Researcher: The target is the SH3 domain-containing protein from Roseibacillus persicicus: MKKLTANADYEELDRNPLNLQLGQKVTVGEEDTTWPEWIWCQTDNGLSGYVPKNYLDLENSPQATVTNEFDGTILKVSKGEVIESEFELGGWHWCHDDEGKKGWLPNYLFRHALAE

The starting minibinder is: GKYLSEHQVKRQAQYYKLEYAVDNDGKTLSEEEAEEALDELVERNKKKGFMHNEEVDELFKKYLQ

Here is the predicted structure of the unmutated complex.
């Protein structure tokens, strides 16, 4: 657990985060061009999003089976807000705020300006 | 070569805007800065072996706003 300070506002406006259950079947597409540990997934009901490869059995790509529950929620934060990171995966932190809301935030949000 | 998909373009644009905000005291891109961002992202992707066309160009314009 690590406390991090947001250096900008961050908000994802997508109201339909992808949530996956253990054993769920999905179709995978291209890797994220910035974070190659994440891969595009589509569900049978038309939801889609990037998912960590570590949460998928990719042996039969492009068909994949979910090996770990995944919550795709992106956390909303304001510049200067202190956030608690539970773990980091592939360039993103799984975090919670002081109200107990949980979600992903990208590593760059927590970089301090290099000109300091 | 291959063209970027819309979700890849969207993701790159979102990341560029995040980097810009962090590096520039929370600011968002102006129209001129968005045009510069588009040119830079196109060059980065060409170096990665991606092709570029009008459709990808329009997607970057859409998501860099």
């Amino acid at each position: 657990m690590k406390k991090l300070t947001a250096n900008a506002d961050y908000e994802e406006l997508d109201r339909n985060p992808l949530n996956l259950q253990l054993g769920q079947k999905v179709t995978v597409g291209e890797e994220d061009t910035t974070w190659p540990e994440w891969i595009w997934c589509q569900t049978d009901n038309g939801l889609s999003g990037y998912v960590p490869k570590n949460y998928l059995d990719l042996e039969n790509s492009p068909q994949a089976t979910v090996t770990n529950e995944f919550d795709g929620t992106i956390l909303k934060v304001s510049k200067g807000e202190v956030i608690e990171s539970e773990f980091e995966l592939g360039g993103w932190h799984w975090c919670h705020d002081d109200e107990g809301k949980k979600g992903w935030l990208p590593n760059y949000l927590f970089r301090h300006a290099l000109a300091e | 070569g291959k063209y970027l998909s819309e979700h890849q373009v969207k993701r790159q644009a979102q990341y560029y805007k995040l980097e810009y905000a962090v590096d520039n005291d929370g600011k968002t891109l102006s129209e001129e800065e968005a045009e510069e961002a588009l040119d830079e992202l196109v060059e980065r992707n060409k170096k990665k072996g991606f092709m570029h066309n009008e459709e990808v160009d329009e997607l970057f314009k859409k998501y860099l706003q």

Modeller: Every structure and effect discussed here is computed, with no binding measurements behind it.

Researcher: Evaluate the effect of Y15->W, L18->F and A21->T together on the binder's affinity.

Modeller: Predicted affinity decreases sharply, so the start remains the running best. In the binder's first helix, W15 keeps the tyrosine's contacts with target W35 and Y108 but trades T34 for P106. F18 adds target Y108 to the leucine's contacts, while position 21 stays peripheral. The larger rings may fit poorly, though no single substitution can be blamed.

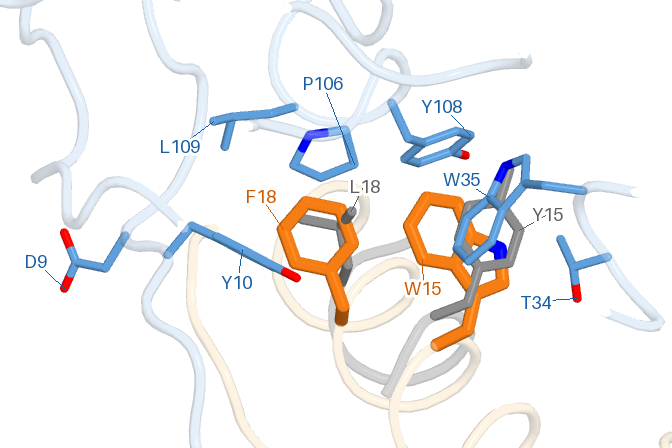
Binder L18->F and Y15->W are shown with old side chains in gray, new ones in orange, and target residues including Y10, W35 and Y108 in blue. In every panel, a dashed line is a polar contact in that particular model; the discussion ignores those that don't recur across predictions.

Researcher: Gain, loss or no change from Q14->K, E19->Q and V22->E?

Modeller: A large predicted loss. Originally, binder Q14 grazes target E12, E19 rests against Y108, and V22 meets N7, Y108 and L109. The mutant cannot be placed reliably. A charge in the valine's largely nonpolar site could be costly, but that substitution is not isolated.

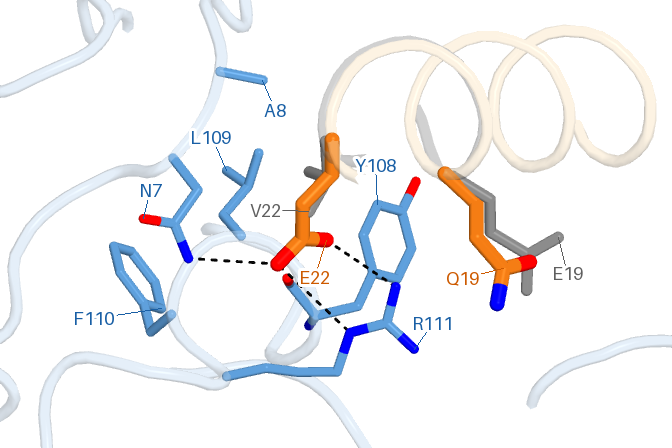
Binder V22->E and E19->Q are shown with target N7, Y108, L109 and R111.

Researcher: Could you estimate whether L18->F alone strengthens, weakens or preserves binding?

Modeller: It weakens it greatly, by this estimate. Phenylalanine keeps the leucine's contacts with target Y10, P106 and L109 and reaches Y108, while binder Y15 loses its hold on Y108. The two binder rings may compete for that surface.

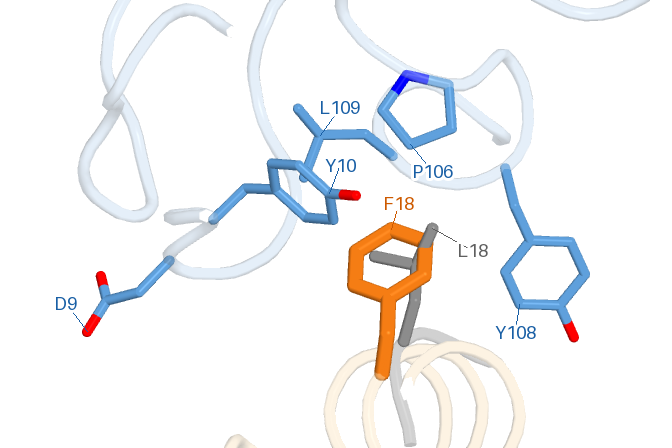
Binder L18->F is shown with target Y10, P106, Y108 and L109.

Researcher: Which direction does affinity move with Y15->K?

Modeller: Upward, in the prediction, making this the running best. Lysine lies against target T34 and W35 as tyrosine does, but leaves Y108, which binder L18 now reaches. Binder D25 also gains a backbone hydrogen bond to target K79. A slender, flexible chain may cover W35 while giving its neighbours room to settle.

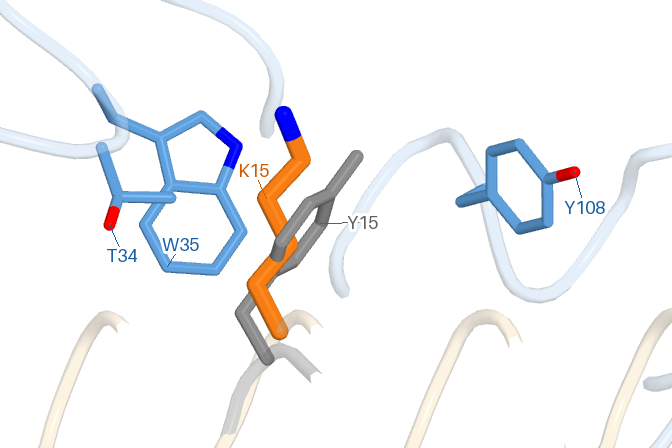
Binder Y15->K is shown with target T34, W35 and Y108.

Researcher: Pick the word for binding with Q8->L, K10->E and F50->L: stronger or weaker?

Modeller: Weaker, as modelled. L8 cannot make the glutamine's hydrogen bond to the backbone of target E31. E10 replaces a salt bridge to target E12 with a close pairing of negative charges, while binder loop position 50 still touches target T33. Repulsion is a plausible cause, but the effects are entangled.

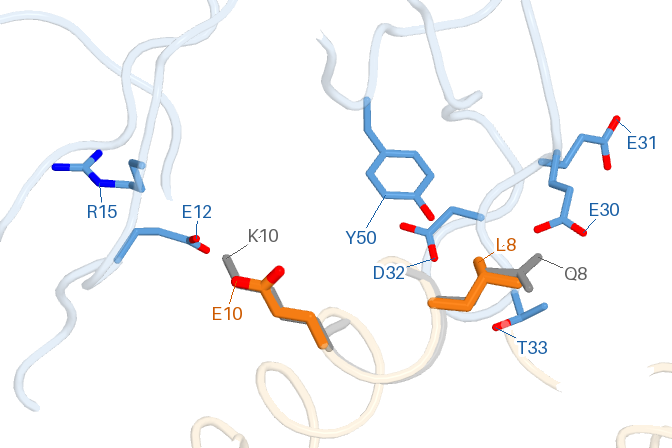
Binder Q8->L and K10->E are shown with target E12, E31, D32 and T33.

Researcher: Evaluate the effect of V22->Q on affinity.

Modeller: Computed affinity decreases steeply. Valine nestles against target N7, Y108 and L109, whereas glutamine keeps N7 and hydrogen-bonds to R111 and the backbone of Y108 and L109. Binder D23 leaves target Y108 for a salt bridge with R111, and binder L18 loses target P106. The new polar bonds apparently cannot repay the lost nonpolar fit.

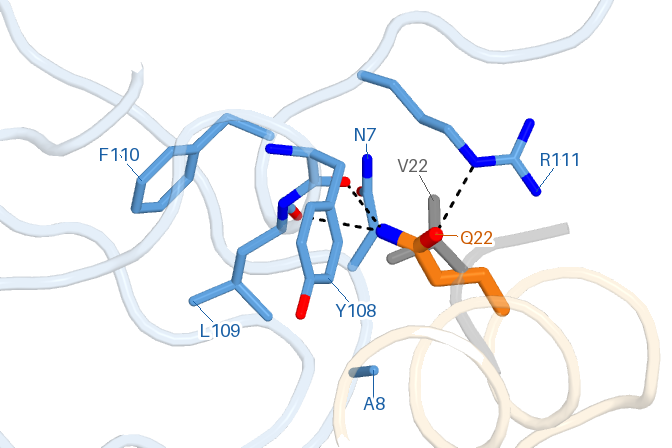
Binder V22->Q is shown with target N7, Y108, L109 and R111.

Researcher: Gain, loss or no change from D25->E?

Modeller: Essentially no predicted change, so D25 stays. In this binder loop, glutamate keeps the backbone hydrogen bond to target K79 but loses the salt bridge. That exact pairing seems dispensable when the negative charge remains.

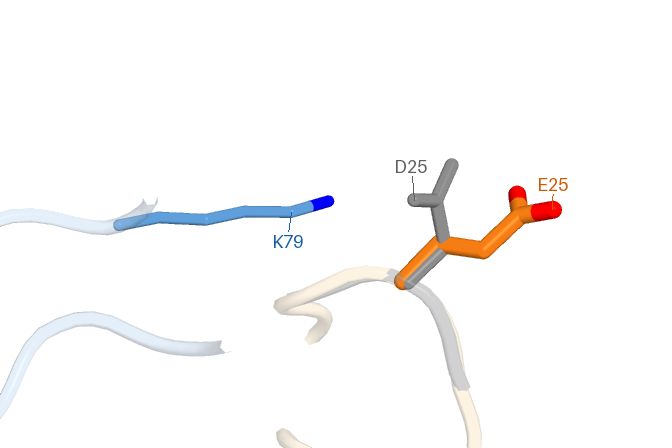
Binder D25->E is shown with target K79.

Researcher: What is your best estimate for R11->F: does it strengthen, weaken or preserve binding?

Modeller: It weakens it, by this estimate. From the first helix, arginine lies against target W35, Y50 and W92 and forms a salt bridge with D32. Phenylalanine loses W92 and still touches the others, but offers D32 no polar partner, which may explain the decline. Hydrogen bonds from binder Q8 and Q14 also disappear.

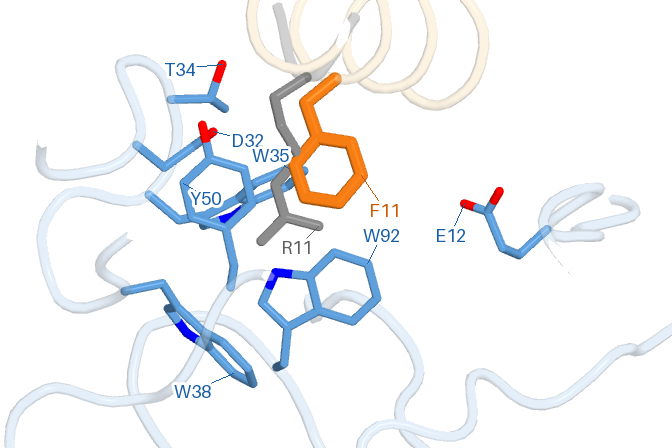
Binder R11->F is shown with target D32, W35, Y50 and W92.

Researcher: Which direction does affinity move with D25->W?

Modeller: Far downward, in the prediction. Aspartate holds target K79 through a salt bridge and a backbone hydrogen bond, while the mutant has no dependable bound arrangement. Either lost charge or added bulk could be responsible.

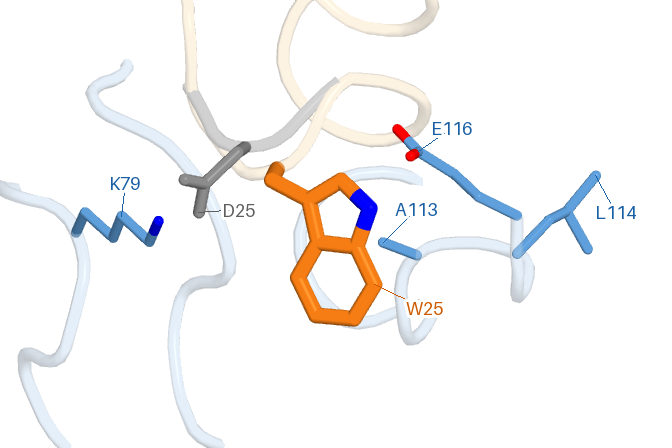
Binder D25->W is shown with target K79, A113, L114 and E116.

Researcher: Pick the word for the D25->L mutant's binding: stronger or weaker?

Modeller: Much weaker, as modelled, again with too uncertain a placement to read contacts. Leucine is far smaller than tryptophan, so bulk alone is an unlikely explanation. Since glutamate is tolerated, I infer that this loop prefers an acidic side chain near target K79.

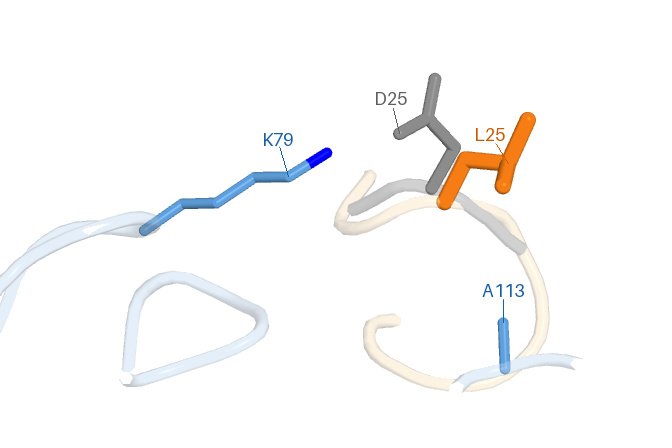
Binder D25->L is shown with target K79 and A113.

Researcher: Evaluate the effect of R11->H on affinity.

Modeller: Predicted affinity increases, and H11 joins K15 in the running best. Histidine keeps contact with target W35 and Y50 and replaces the D32 salt bridge with a hydrogen bond. The W92 contact goes, as does the hydrogen bond from binder H7 to target Y50. Unlike phenylalanine, this compact polar ring may suit both the aromatic residues and the acid.

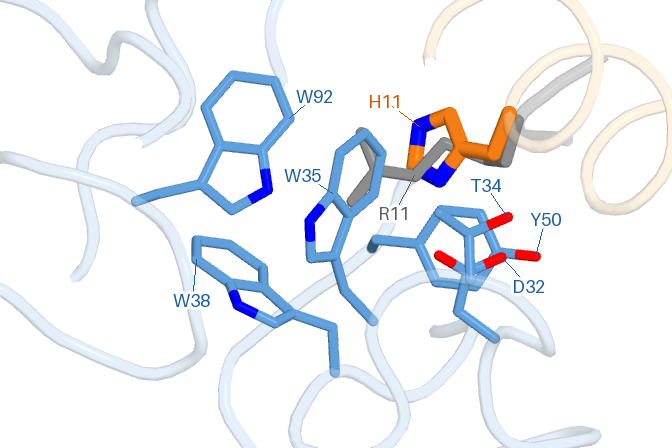
Binder R11->H is shown with target D32, W35, Y50 and W92.

Researcher: Gain, loss or no change from F50->I?

Modeller: No appreciable change is predicted, so F50 stays. Phenylalanine rests on target T33, which isoleucine only brushes. Binder L4 picks up contact with T33, perhaps compensating.

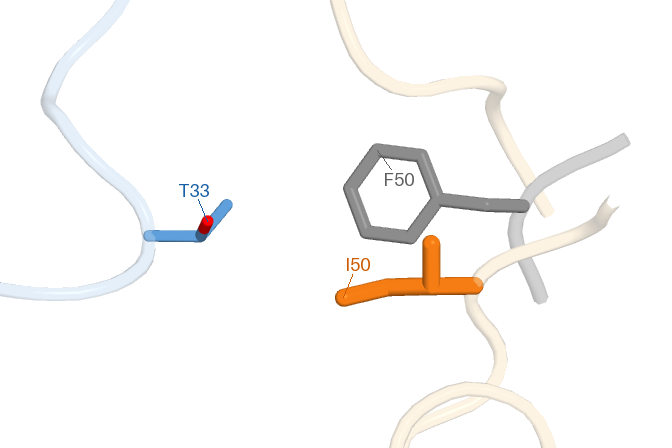
Binder F50->I is shown with target T33.

Researcher: Would you estimate that Q8->S strengthens, weakens or preserves binding?

Modeller: It roughly preserves it, by this estimate, and Q8 is retained. The shorter serine loses the hydrogen bond to the backbone of target E31 and hardly reaches T33, which binder F50 also leaves. These contacts appear to contribute little.

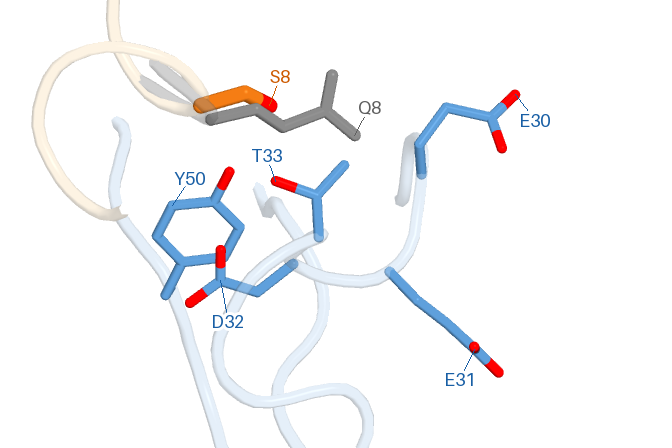
Binder Q8->S is shown with target E31, T33 and Y50.

Researcher: Which direction does affinity move with K10->E, L18->N and D25->Y?

Modeller: Steeply downward, as computed. In the running best, binder K10 and D25 form salt bridges with target E12 and K79, and L18 sits among target Y10, P106, Y108 and L109. No trustworthy complex emerges for the mutant. Charge reversal, a polar group in a nonpolar patch and loss of the loop's acid could each contribute.

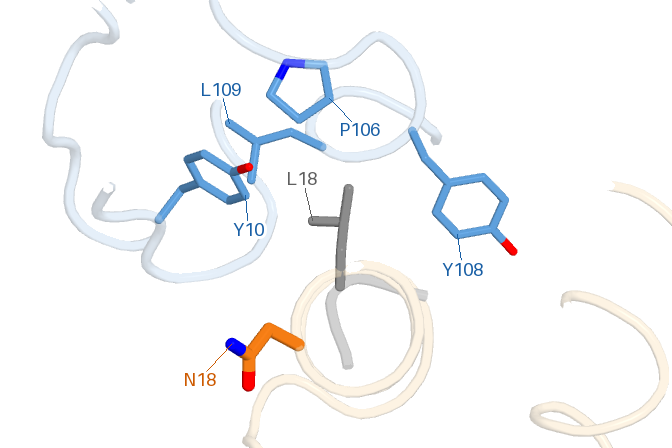
Binder L18->N, overlaid on the earlier design's pose, is shown with target Y10, P106, Y108 and L109.

Researcher: Pick the word for binding with H7->Q, L18->F and E40->Y: stronger or weaker?

Modeller: Stronger, as modelled, and all three enter the running best. Q7 lies against target W40 and Y50 as histidine does. F18 keeps target Y10 and Y108 but gives up P106 and L109. Binder position 40, in the second helix, has no lasting target contact before or after. Elsewhere, binder E19 gains a salt bridge to target R111, and K15 reaches target Y108 as V22 and D23 leave it.

L18->F is harmful beside binder Y15, so perhaps K15 leaves the ring more room. Other positions differ too, however, and no substitution can take the credit alone.

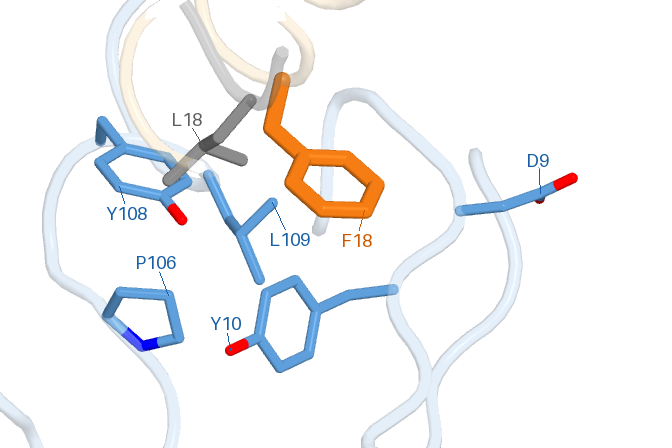
Binder L18->F is shown with target D9, Y10, P106, Y108 and L109.

Researcher: Evaluate the effect of E19->R on affinity.

Modeller: Expected affinity decreases greatly. Binder E19 leans on target Y108 and pairs with R111, whereas the mutant's placement is unresolved. Arginine would bring a positive charge toward R111, so repulsion is a reasonable inference.

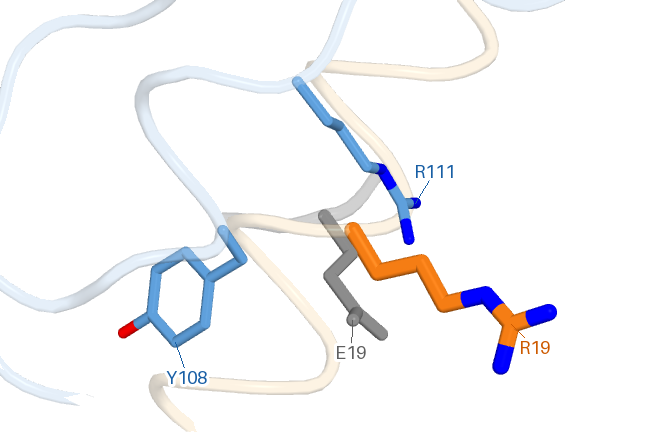
Binder E19->R, overlaid on the earlier design's pose, is shown with target Y108 and R111.

Researcher: Gain, loss or no change from Q14->I?

Modeller: A large predicted loss, so Q14 stays. Glutamine only skims target Y10, E12 and Y108, and isoleucine skims Y10 and Y108. Binder Q12 loses a backbone hydrogen bond to target T34, while F18 gains target D9. These small shifts do not explain so large an effect.

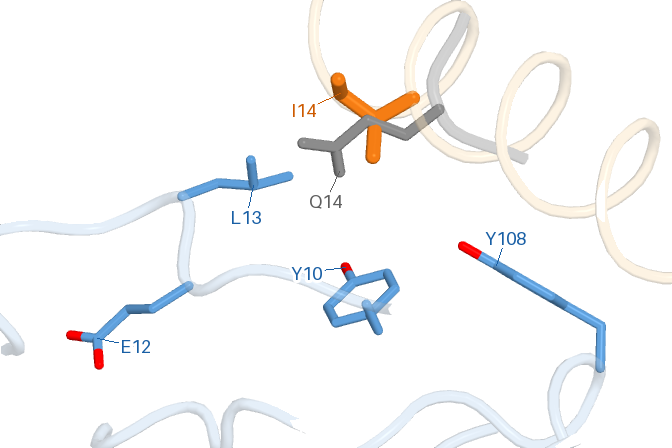
Binder Q14->I is shown with target Y10, E12, L13 and Y108.

Researcher: Which design is best overall?

Modeller: The one carrying H7->Q, R11->H, Y15->K, L18->F and E40->Y. It is predicted to bind far better than the start, with a confidently modelled interface. Its sequence is: GKYLSEQQVKHQAQKYKFEYAVDNDGKTLSEEEAEEALDYLVERNKKKGFMHNEEVDELFKKYLQ

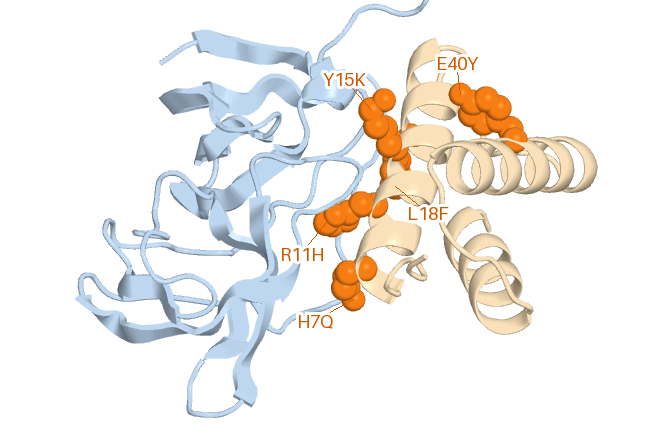
The whole final complex shows the target in pale blue and the binder in pale orange, with side chains that differ from the start as orange spheres.

Researcher: What does this target want from a binder?

Modeller: The predictions favor an interface carried by the binder's first helix and the following loop. Position 11 does best with histidine, a polar partner for target D32 that also lies against W35 and Y50. Position 15 prefers flexible lysine to tyrosine near target T34. Position 18 suits a hydrophobic side chain against target Y10 and Y108, with phenylalanine depending on context, and position 22 suits small, nonpolar valine beside target L109.

Around that core, they favor complementary charges: binder E19 facing target R111, an acid at 25 near target K79, and probably K10 facing target E12, although K10 never changes alone. Binder positions 8 and 50 appear more forgiving.

They disfavor phenylalanine at 11, glutamine at 22, a positive charge at 19 and hydrophobic replacements at 25. They also favor keeping Q14 over isoleucine, so sparse contacts do not guarantee that a position is free to change.